# Designing a minibinder against a gamma-glutamylcyclotransferase AIG2-like domain-containing protein

Target sequence: MQTVFVYGTLRAGEVNDIREAAARNEIAEPNLLGTATVRGHLFDFGAYPGLVADEQGVDVIGDVYEIDDELVAVLDEIEAVFPGVEGRFLAREVMVKVDDNVVNCRFYPVTPHAAKGLPEIKSGDWVQYRTTR

Starting binder: RTEEQRRVLREAEESLERLLAEFKERVAAAGSNKERYKVMREARRANLEIQGPVNKAFGEEVGEKIQPRDRVAPKTPEELQRIMEENLAALRAA

Computed backbone of the complex, before any changes:
Amino acid sequence: MQTVFVYGTLRAGEVNDIREAAARNEIAEPNLLGTATVRGHLFDFGAYPGLVADEQGVDVIGDVYEIDDELVAVLDEIEAVFPGVEGRFLAREVMVKVDDNVVNCRFYPVTPHAAKGLPEIKSGDWVQYRTTR
Amino acid sequence: RTEEQRRVLREAEESLERLLAEFKERVAAAGSNKERYKVMREARRANLEIQGPVNKAFGEEVGEKIQPRDRVAPKTPEELQRIMEENLAALRAA
Repeated sequence: MQTVFVYGTLRAGEVNDIREAAARNEIAEPNLLGTATVRGHLFDFGAYPGLVADEQGVDVIGDVYEIDDELVAVLDEIEAVFPGVEGRFLAREVMVKVDDNVVNCRFYPVTPHAAKGLPEIKSGDWVQYRTTR
Repeated sequence: RTEEQRRVLREAEESLERLLAEFKERVAAAGSNKERYKVMREARRANLEIQGPVNKAFGEEVGEKIQPRDRVAPKTPEELQRIMEENLAALRAA
């Protein structure tokens, strides 16, 4: 079991909804622990957002799931995080607070270089931004 | 175009032709949806590996027009096939 923080296309109702990804691959259903925030800057890449982690940024909103280890490989594939493939996303870890608990989560930030010159989503809320633009 | 750029395009085209043919065969032979999606994930990785040299050889702006990298991940083998067919056509037109 691993814990993940998802802030973009993997969120509930989004194009790569993590629950639909699990079901499609016949992997155990993700267990939603709640919503949380990660400090940083959220950018509009067009079809998806990218988070540059930064304590000086805003609260970026996401969902926290407990997931089967097999689903981690699927998420890495969705985010194009592979050895030898130059991508914009990284696989990293961050401590997040969900209700009364602090959990160590895998998440997929982008490099600052990848986000250079793109529109910032100042609210830190991809789902609200996507639905109102 | 430089000789390097022509070589990179030719190699990418040949690699993508082989990948696409193999992908169609493996999807058709898959005995389960789980296997179909595994085949799709493996082919998508291979397709991304083919795109890298093209983007490097032509630079970010021109390379993206030839081989767009920033697409939402395909959900189905049919979506990936369409993407790879479009990429192949773009390589041939370059």

All structures and outcomes here are computed, and none rests on a binding measurement.

## Step 1: N33V/Y37H

Q: In the binder's second helix, N33 grazes target E26 and Y37 rests against target R24. What does N33V/Y37H do?

A: It brings a large predicted loss, with no reliable binding pose. Valine gives up side-chain hydrogen bonding and histidine offers less packing surface, but either mutation could be responsible.

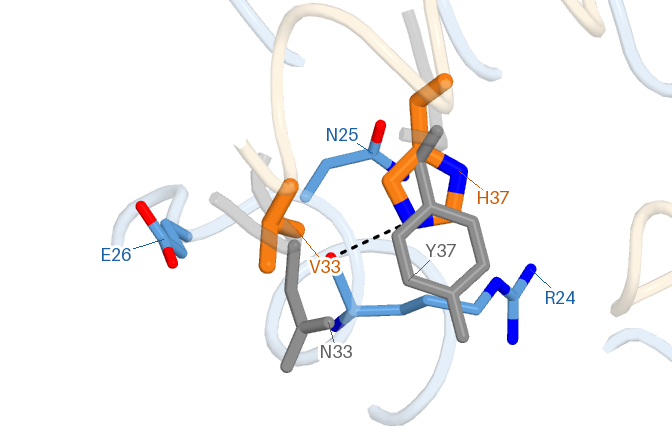
N33V/Y37H near target R24, N25 and E26, with old side chains gray, new ones orange and target residues blue. Each close-up shows one of several predicted models, with close polar atoms joined by dashes; the text follows the consensus of the predictions, so the two can differ.

## Step 2: E64M

Q: The starting design remains the current lead. Its E64, in the third helix, only brushes target R88. How does E64M fare?

A: The result is a predicted loss, and the pose becomes uncertain. So faint a contact explains little, though glutamate's negative charge may help near the arginine.

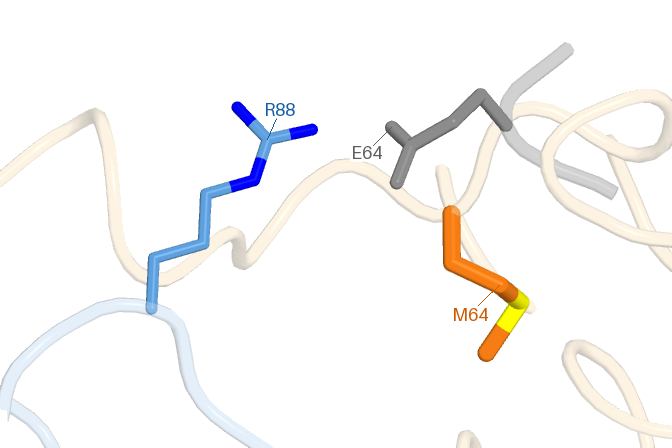
E64M, laid onto the earlier design's pose, beside target R88.

## Step 3: R41F

Q: Binder R41, in the second helix, hydrogen-bonds to target N25 and packs against V74 and E77. What follows from R41F?

A: A large predicted loss follows, without a dependable pose. Phenylalanine can pack, but it probably cannot replace arginine's hydrogen bond or its positive charge beside E77.

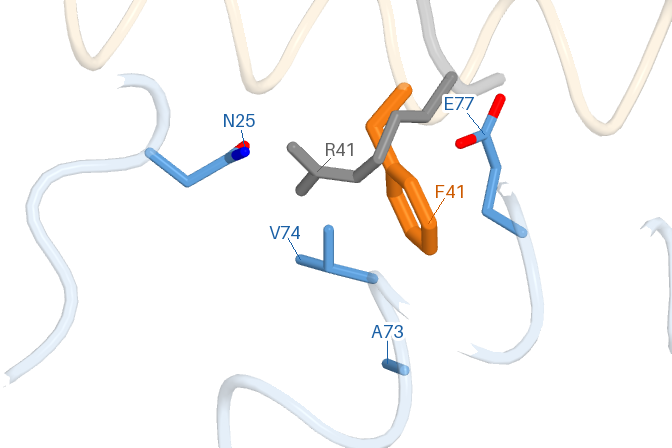
R41F among target N25, A73, V74 and E77.

## Step 4: R41Q/V72T

Q: Binder R41 reaches target N25, V74 and E77, while V72, in a binder loop, sits against target V15 and A47. What about R41Q/V72T?

A: The predicted loss is large, and no pose is convincing. Glutamine is shorter than arginine and neutral, while threonine brings a hydroxyl to a nonpolar patch. Either change might be costly.

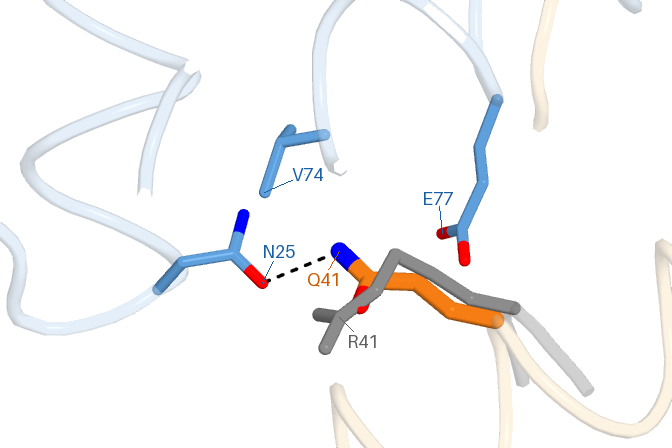
R41Q beside target N25, V74 and E77.

## Step 5: E60L/K75D

Q: Binder E60, in the third helix, skims target R88. Loop residue K75 hydrogen-bonds to the backbone of target V15 and lies against V15 and R24. Where does E60L/K75D lead?

A: It leads to a predicted loss and an unsettled pose. Aspartate lacks lysine's reach and hydrogen-bond donor, a plausible cause, although E60L may contribute.

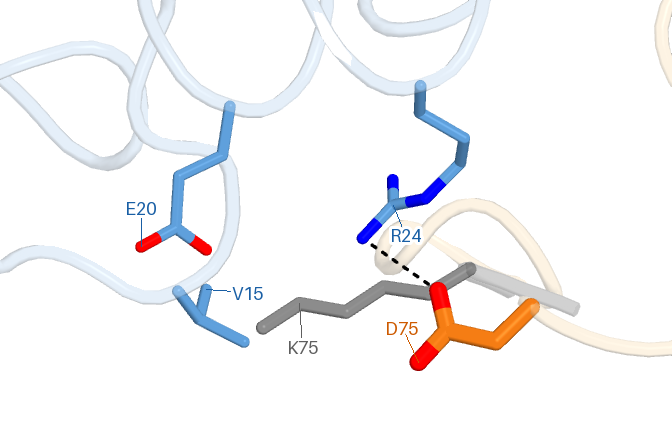
K75D near target V15, E20 and R24.

## Step 6: K34N/K75F

Q: Binder K34, in the second helix, packs on target E26 and forms a salt bridge with target E70. Binder K75 contacts target V15 and R24. How does K34N/K75F compare?

A: It shows a large predicted loss and cannot be placed with confidence. Both positive charges vanish near target glutamates, which may explain the result without singling out either mutation.

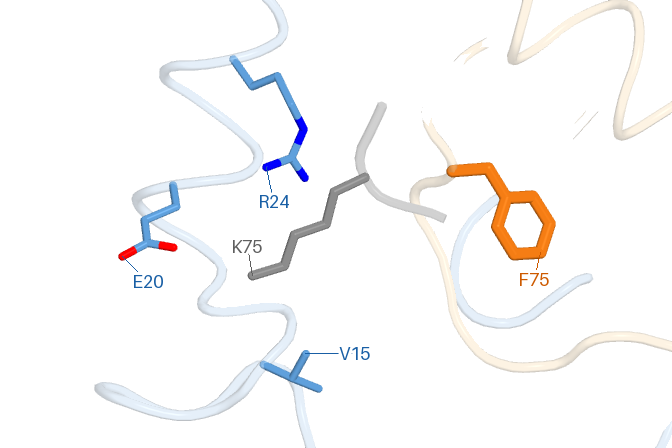
K75F near target V15, E20 and R24.

## Step 7: K34Y

Q: Binder K34 lies against target E26 and pairs with target E70. What happens with K34Y alone?

A: Here too the predicted loss is large, with no trustworthy pose. Neutral tyrosine cannot form the salt bridge, suggesting that this acidic patch prefers a long, positive side chain.

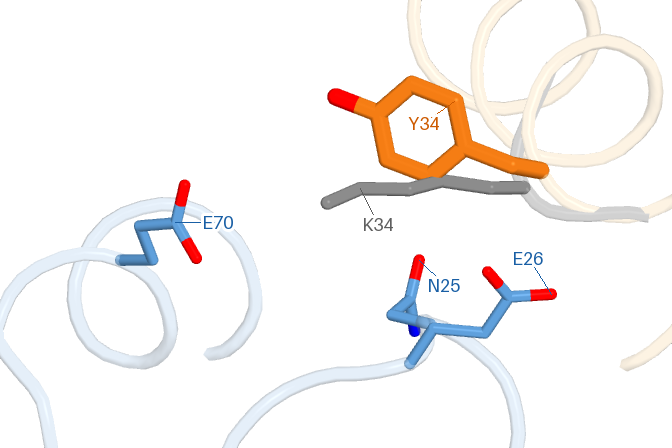
K34Y beside target N25, E26 and E70.

## Step 8: Y37Q/V72I

Q: Binder Y37 leans on target R24, and binder V72 on target V15 and A47. What does Y37Q/V72I do?

A: It gives a predicted gain and becomes the current lead. Q37 packs against target N25, while I72 keeps valine's partners. Binder N33 gains hydrogen bonds to target E26 and the R24 backbone, and binder K34 to the N25 backbone, though K75 stops packing on V15. Glutamine may let the helix settle closer, or isoleucine may fill its patch better; their shares are unknown.

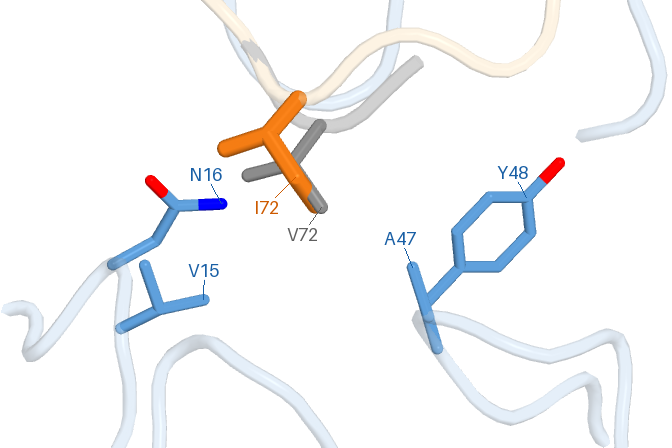
V72I among target V15, N16, A47 and Y48.

## Step 9: K34S/E49N

Q: Binder K34 now hydrogen-bonds to the backbone of target N25 and E26, besides pairing with E70. Further along the helix, E49 grazes target V85. How does K34S/E49N fare?

A: The design takes a large predicted loss. S34 only brushes target E26, and N49 skims P83 and V85. Salt bridges also disappear from binder R44 to target E77 and from binder D70 to target R88, although R41 gains one with E77. Given step 7, losing the lysine is the likelier cause.

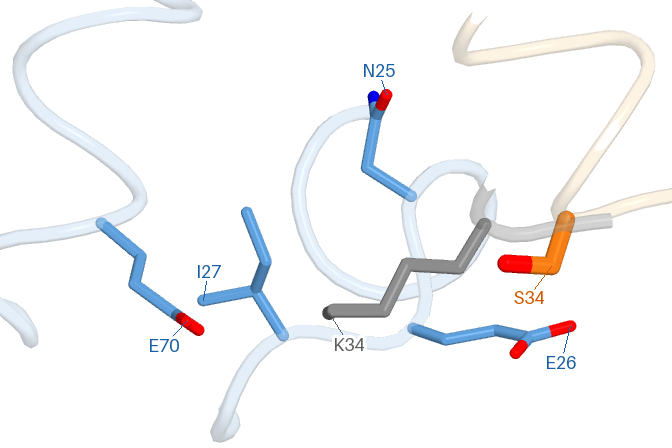
K34S near target N25, E26, I27 and E70.

## Step 10: R44I/R69I

Q: Binder R44, in the second helix, forms a salt bridge with target E77 and hydrogen-bonds to its backbone. Loop residue R69 bonds to the backbone of target E86. What comes of R44I/R69I?

A: A large predicted loss results, and the pose is unresolved. Isoleucine's side chain can make none of these polar interactions, so either replacement could matter.

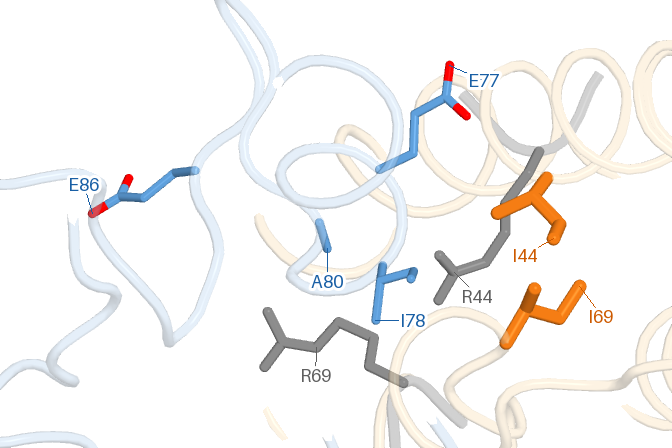
R44I/R69I with target E77, I78, A80 and E86.

## Step 11: N33S/R71F

Q: Binder N33 hydrogen-bonds to target E26 and the R24 backbone, while loop residue R71 has no lasting target contact. What about N33S/R71F?

A: This pair yields a predicted gain and takes over as the current lead. S33 keeps the R24 bond and engages E26 through its own backbone, and F71 packs against target Y48 and R88. Binder K34 rearranges its contacts with N25 and E26, and binder L48 slips off target A80. The new aromatic packing is a plausible reason, though serine may share the credit.

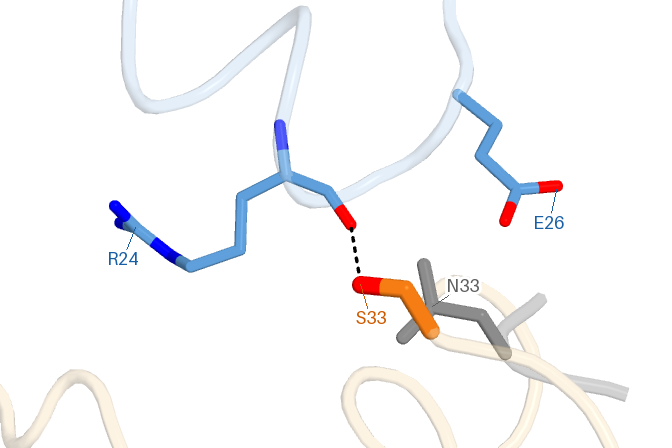
N33S beside target R24 and E26.

## Step 12: L48F

Q: Binder L48, in the second helix, now packs only on target F82. What does L48F change?

A: The outcome is a predicted gain, and the mutation joins the current lead. F48 contacts both target A80 and F82, so the broader ring probably covers this nonpolar loop better than leucine.

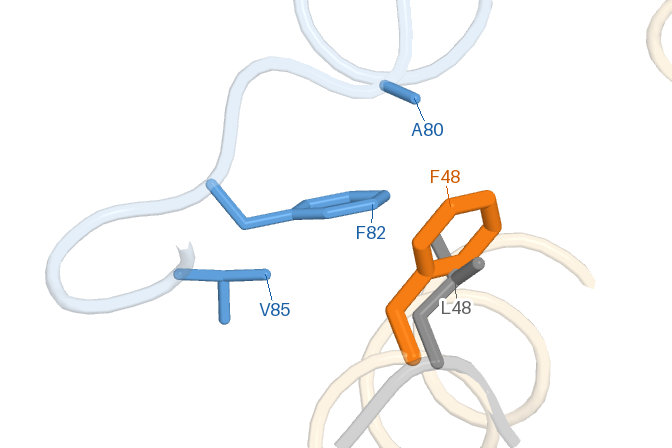
L48F near target A80, F82 and V85.

## Step 13: R44A

Q: Binder R44 holds both the side chain and the backbone of target E77. How does R44A compare?

A: It suffers a large predicted loss. A44 hardly reaches E77, and binder R45 loses its bond to the backbone of target P83. New contacts from binder Q67 and P68 to target R88, and from R69 to target L118, do not compensate. This single mutation points to R44 as an anchor.

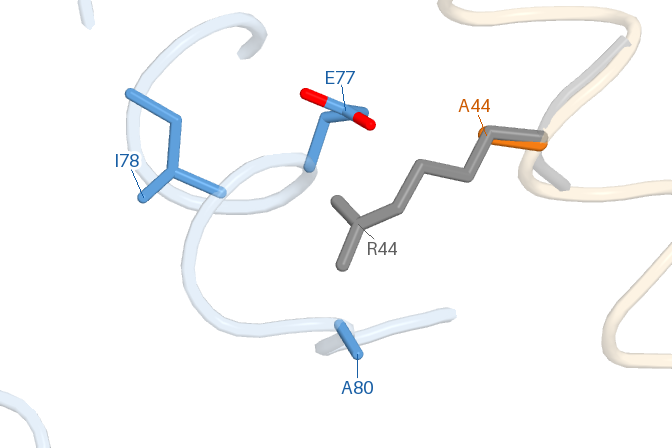
R44A beside target E77, I78 and A80.

## Step 14: R44I/F71L

Q: Binder R44 grips target E77, and binder F71 now rests on target Y48 and A80. What follows from R44I/F71L?

A: The predicted loss is large, leaving no credible pose. Removing R44 could be enough to explain it, so we learn little about leucine at position 71.

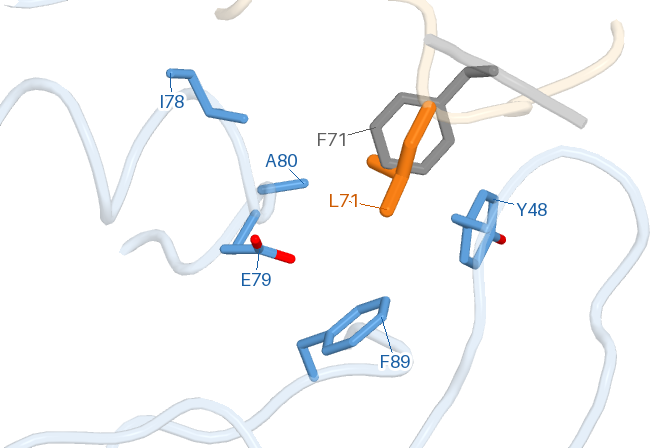
F71L among target Y48, I78, E79, A80 and F89.

## Step 15: F48M

Q: Binder F48 covers target A80 and F82. What happens with F48M?

A: We see a predicted loss, even though M48 keeps both partners and adds target V85. The contacts alone do not explain this; a rigid ring may suit F82 better than the flexible chains of methionine or leucine.

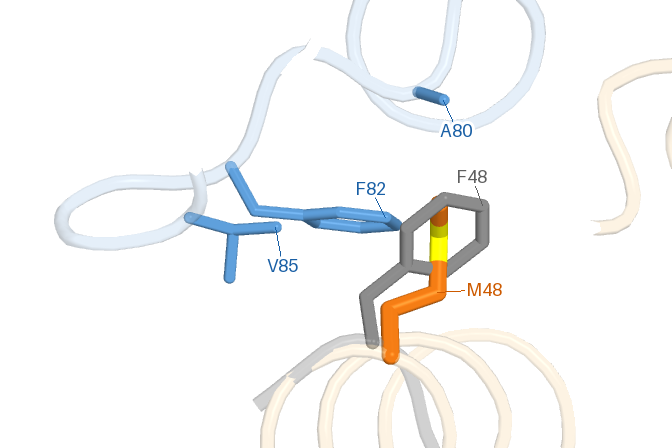
F48M near target A80, F82 and V85.

## Step 16: K75Q

Q: Binder K75 bonds to the backbone of target V15 and packs on V15 and R24. How does K75Q fare?

A: It comes out as a predicted loss. Q75 hydrogen-bonds to target N16 and R24 instead, while bonds from binder K34 to target E26 and from Q37 to target R24 disappear. Lysine's reach and charge, near target E20, may hold this region in place.

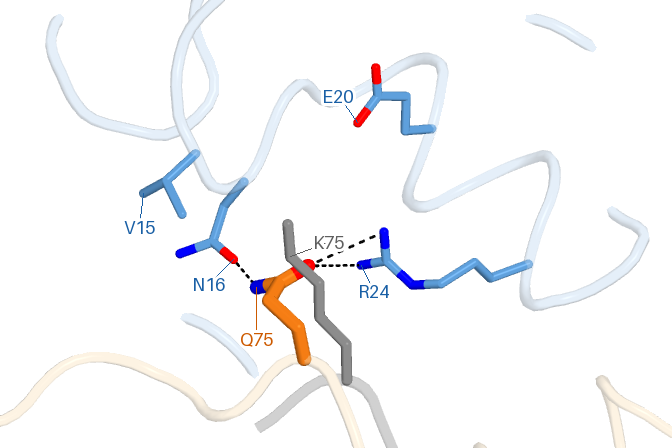
K75Q among target V15, N16, E20 and R24.

## Step 17: R44W/E49W

Q: Binder R44 pairs with target E77, while binder E49 brushes target V85. What does R44W/E49W do?

A: It produces a large predicted loss. W44 keeps the backbone bond to E77 without the salt bridge, and W49 packs on V85. Binder R41 picks up a salt bridge to E77, but Q37 and R45 lose their bonds to target R24 and P83. The missing charge probably matters, as with every replacement of R44, though E49W is not tested alone.

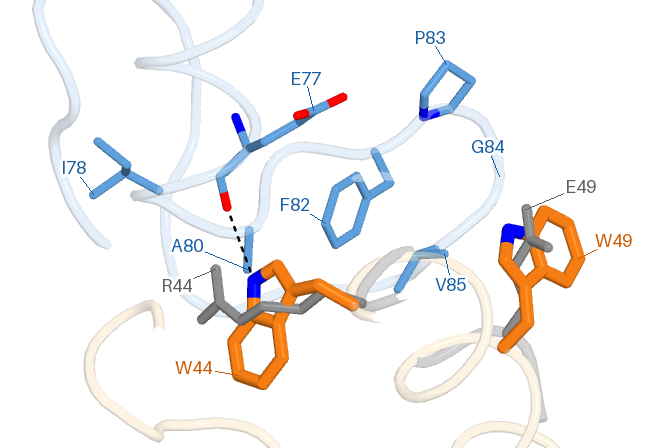
R44W/E49W along target E77, I78, A80 and F82 through V85.

## What this target wants

The best design is the one from step 12, carrying N33S/Y37Q/L48F/R71F/V72I. It shows a large predicted gain over the start, with a confidently modelled interface.

Final binder: RTEEQRRVLREAEESLERLLAEFKERVAAAGSSKERQKVMREARRANFEIQGPVNKAFGEEVGEKIQPRDFIAPKTPEELQRIMEENLAALRAA

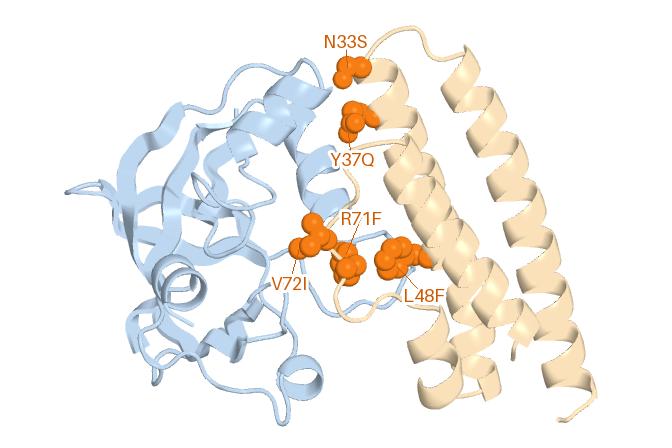
The final complex, with the target pale blue, the binder pale orange and side chains that differ from the start as orange spheres.

The predictions favor long, positive side chains along the binder's second helix: K34 for target E70, R41 for N25 and E77, and R44 for E77. Binder R45, never varied, contacts target F82 and P83. In the loop, lysine is preferred at binder position 75, against target V15 and R24.

Nonpolar patches appear to want close packing, most clearly from binder F48 on target A80 and F82. The best design also places F71 on target Y48 and A80, I72 on V15 and A47, and its unchanged A73 on I78, with polar S33 and Q37 near target R24. Positions 33, 37, 71 and 72 change only in pairs, so their individual value is less certain.

The predictions argue against neutral replacements for binder K34, R41, R44 or K75, and against trading the ring at position 48 for a flexible chain, even when new contacts appear.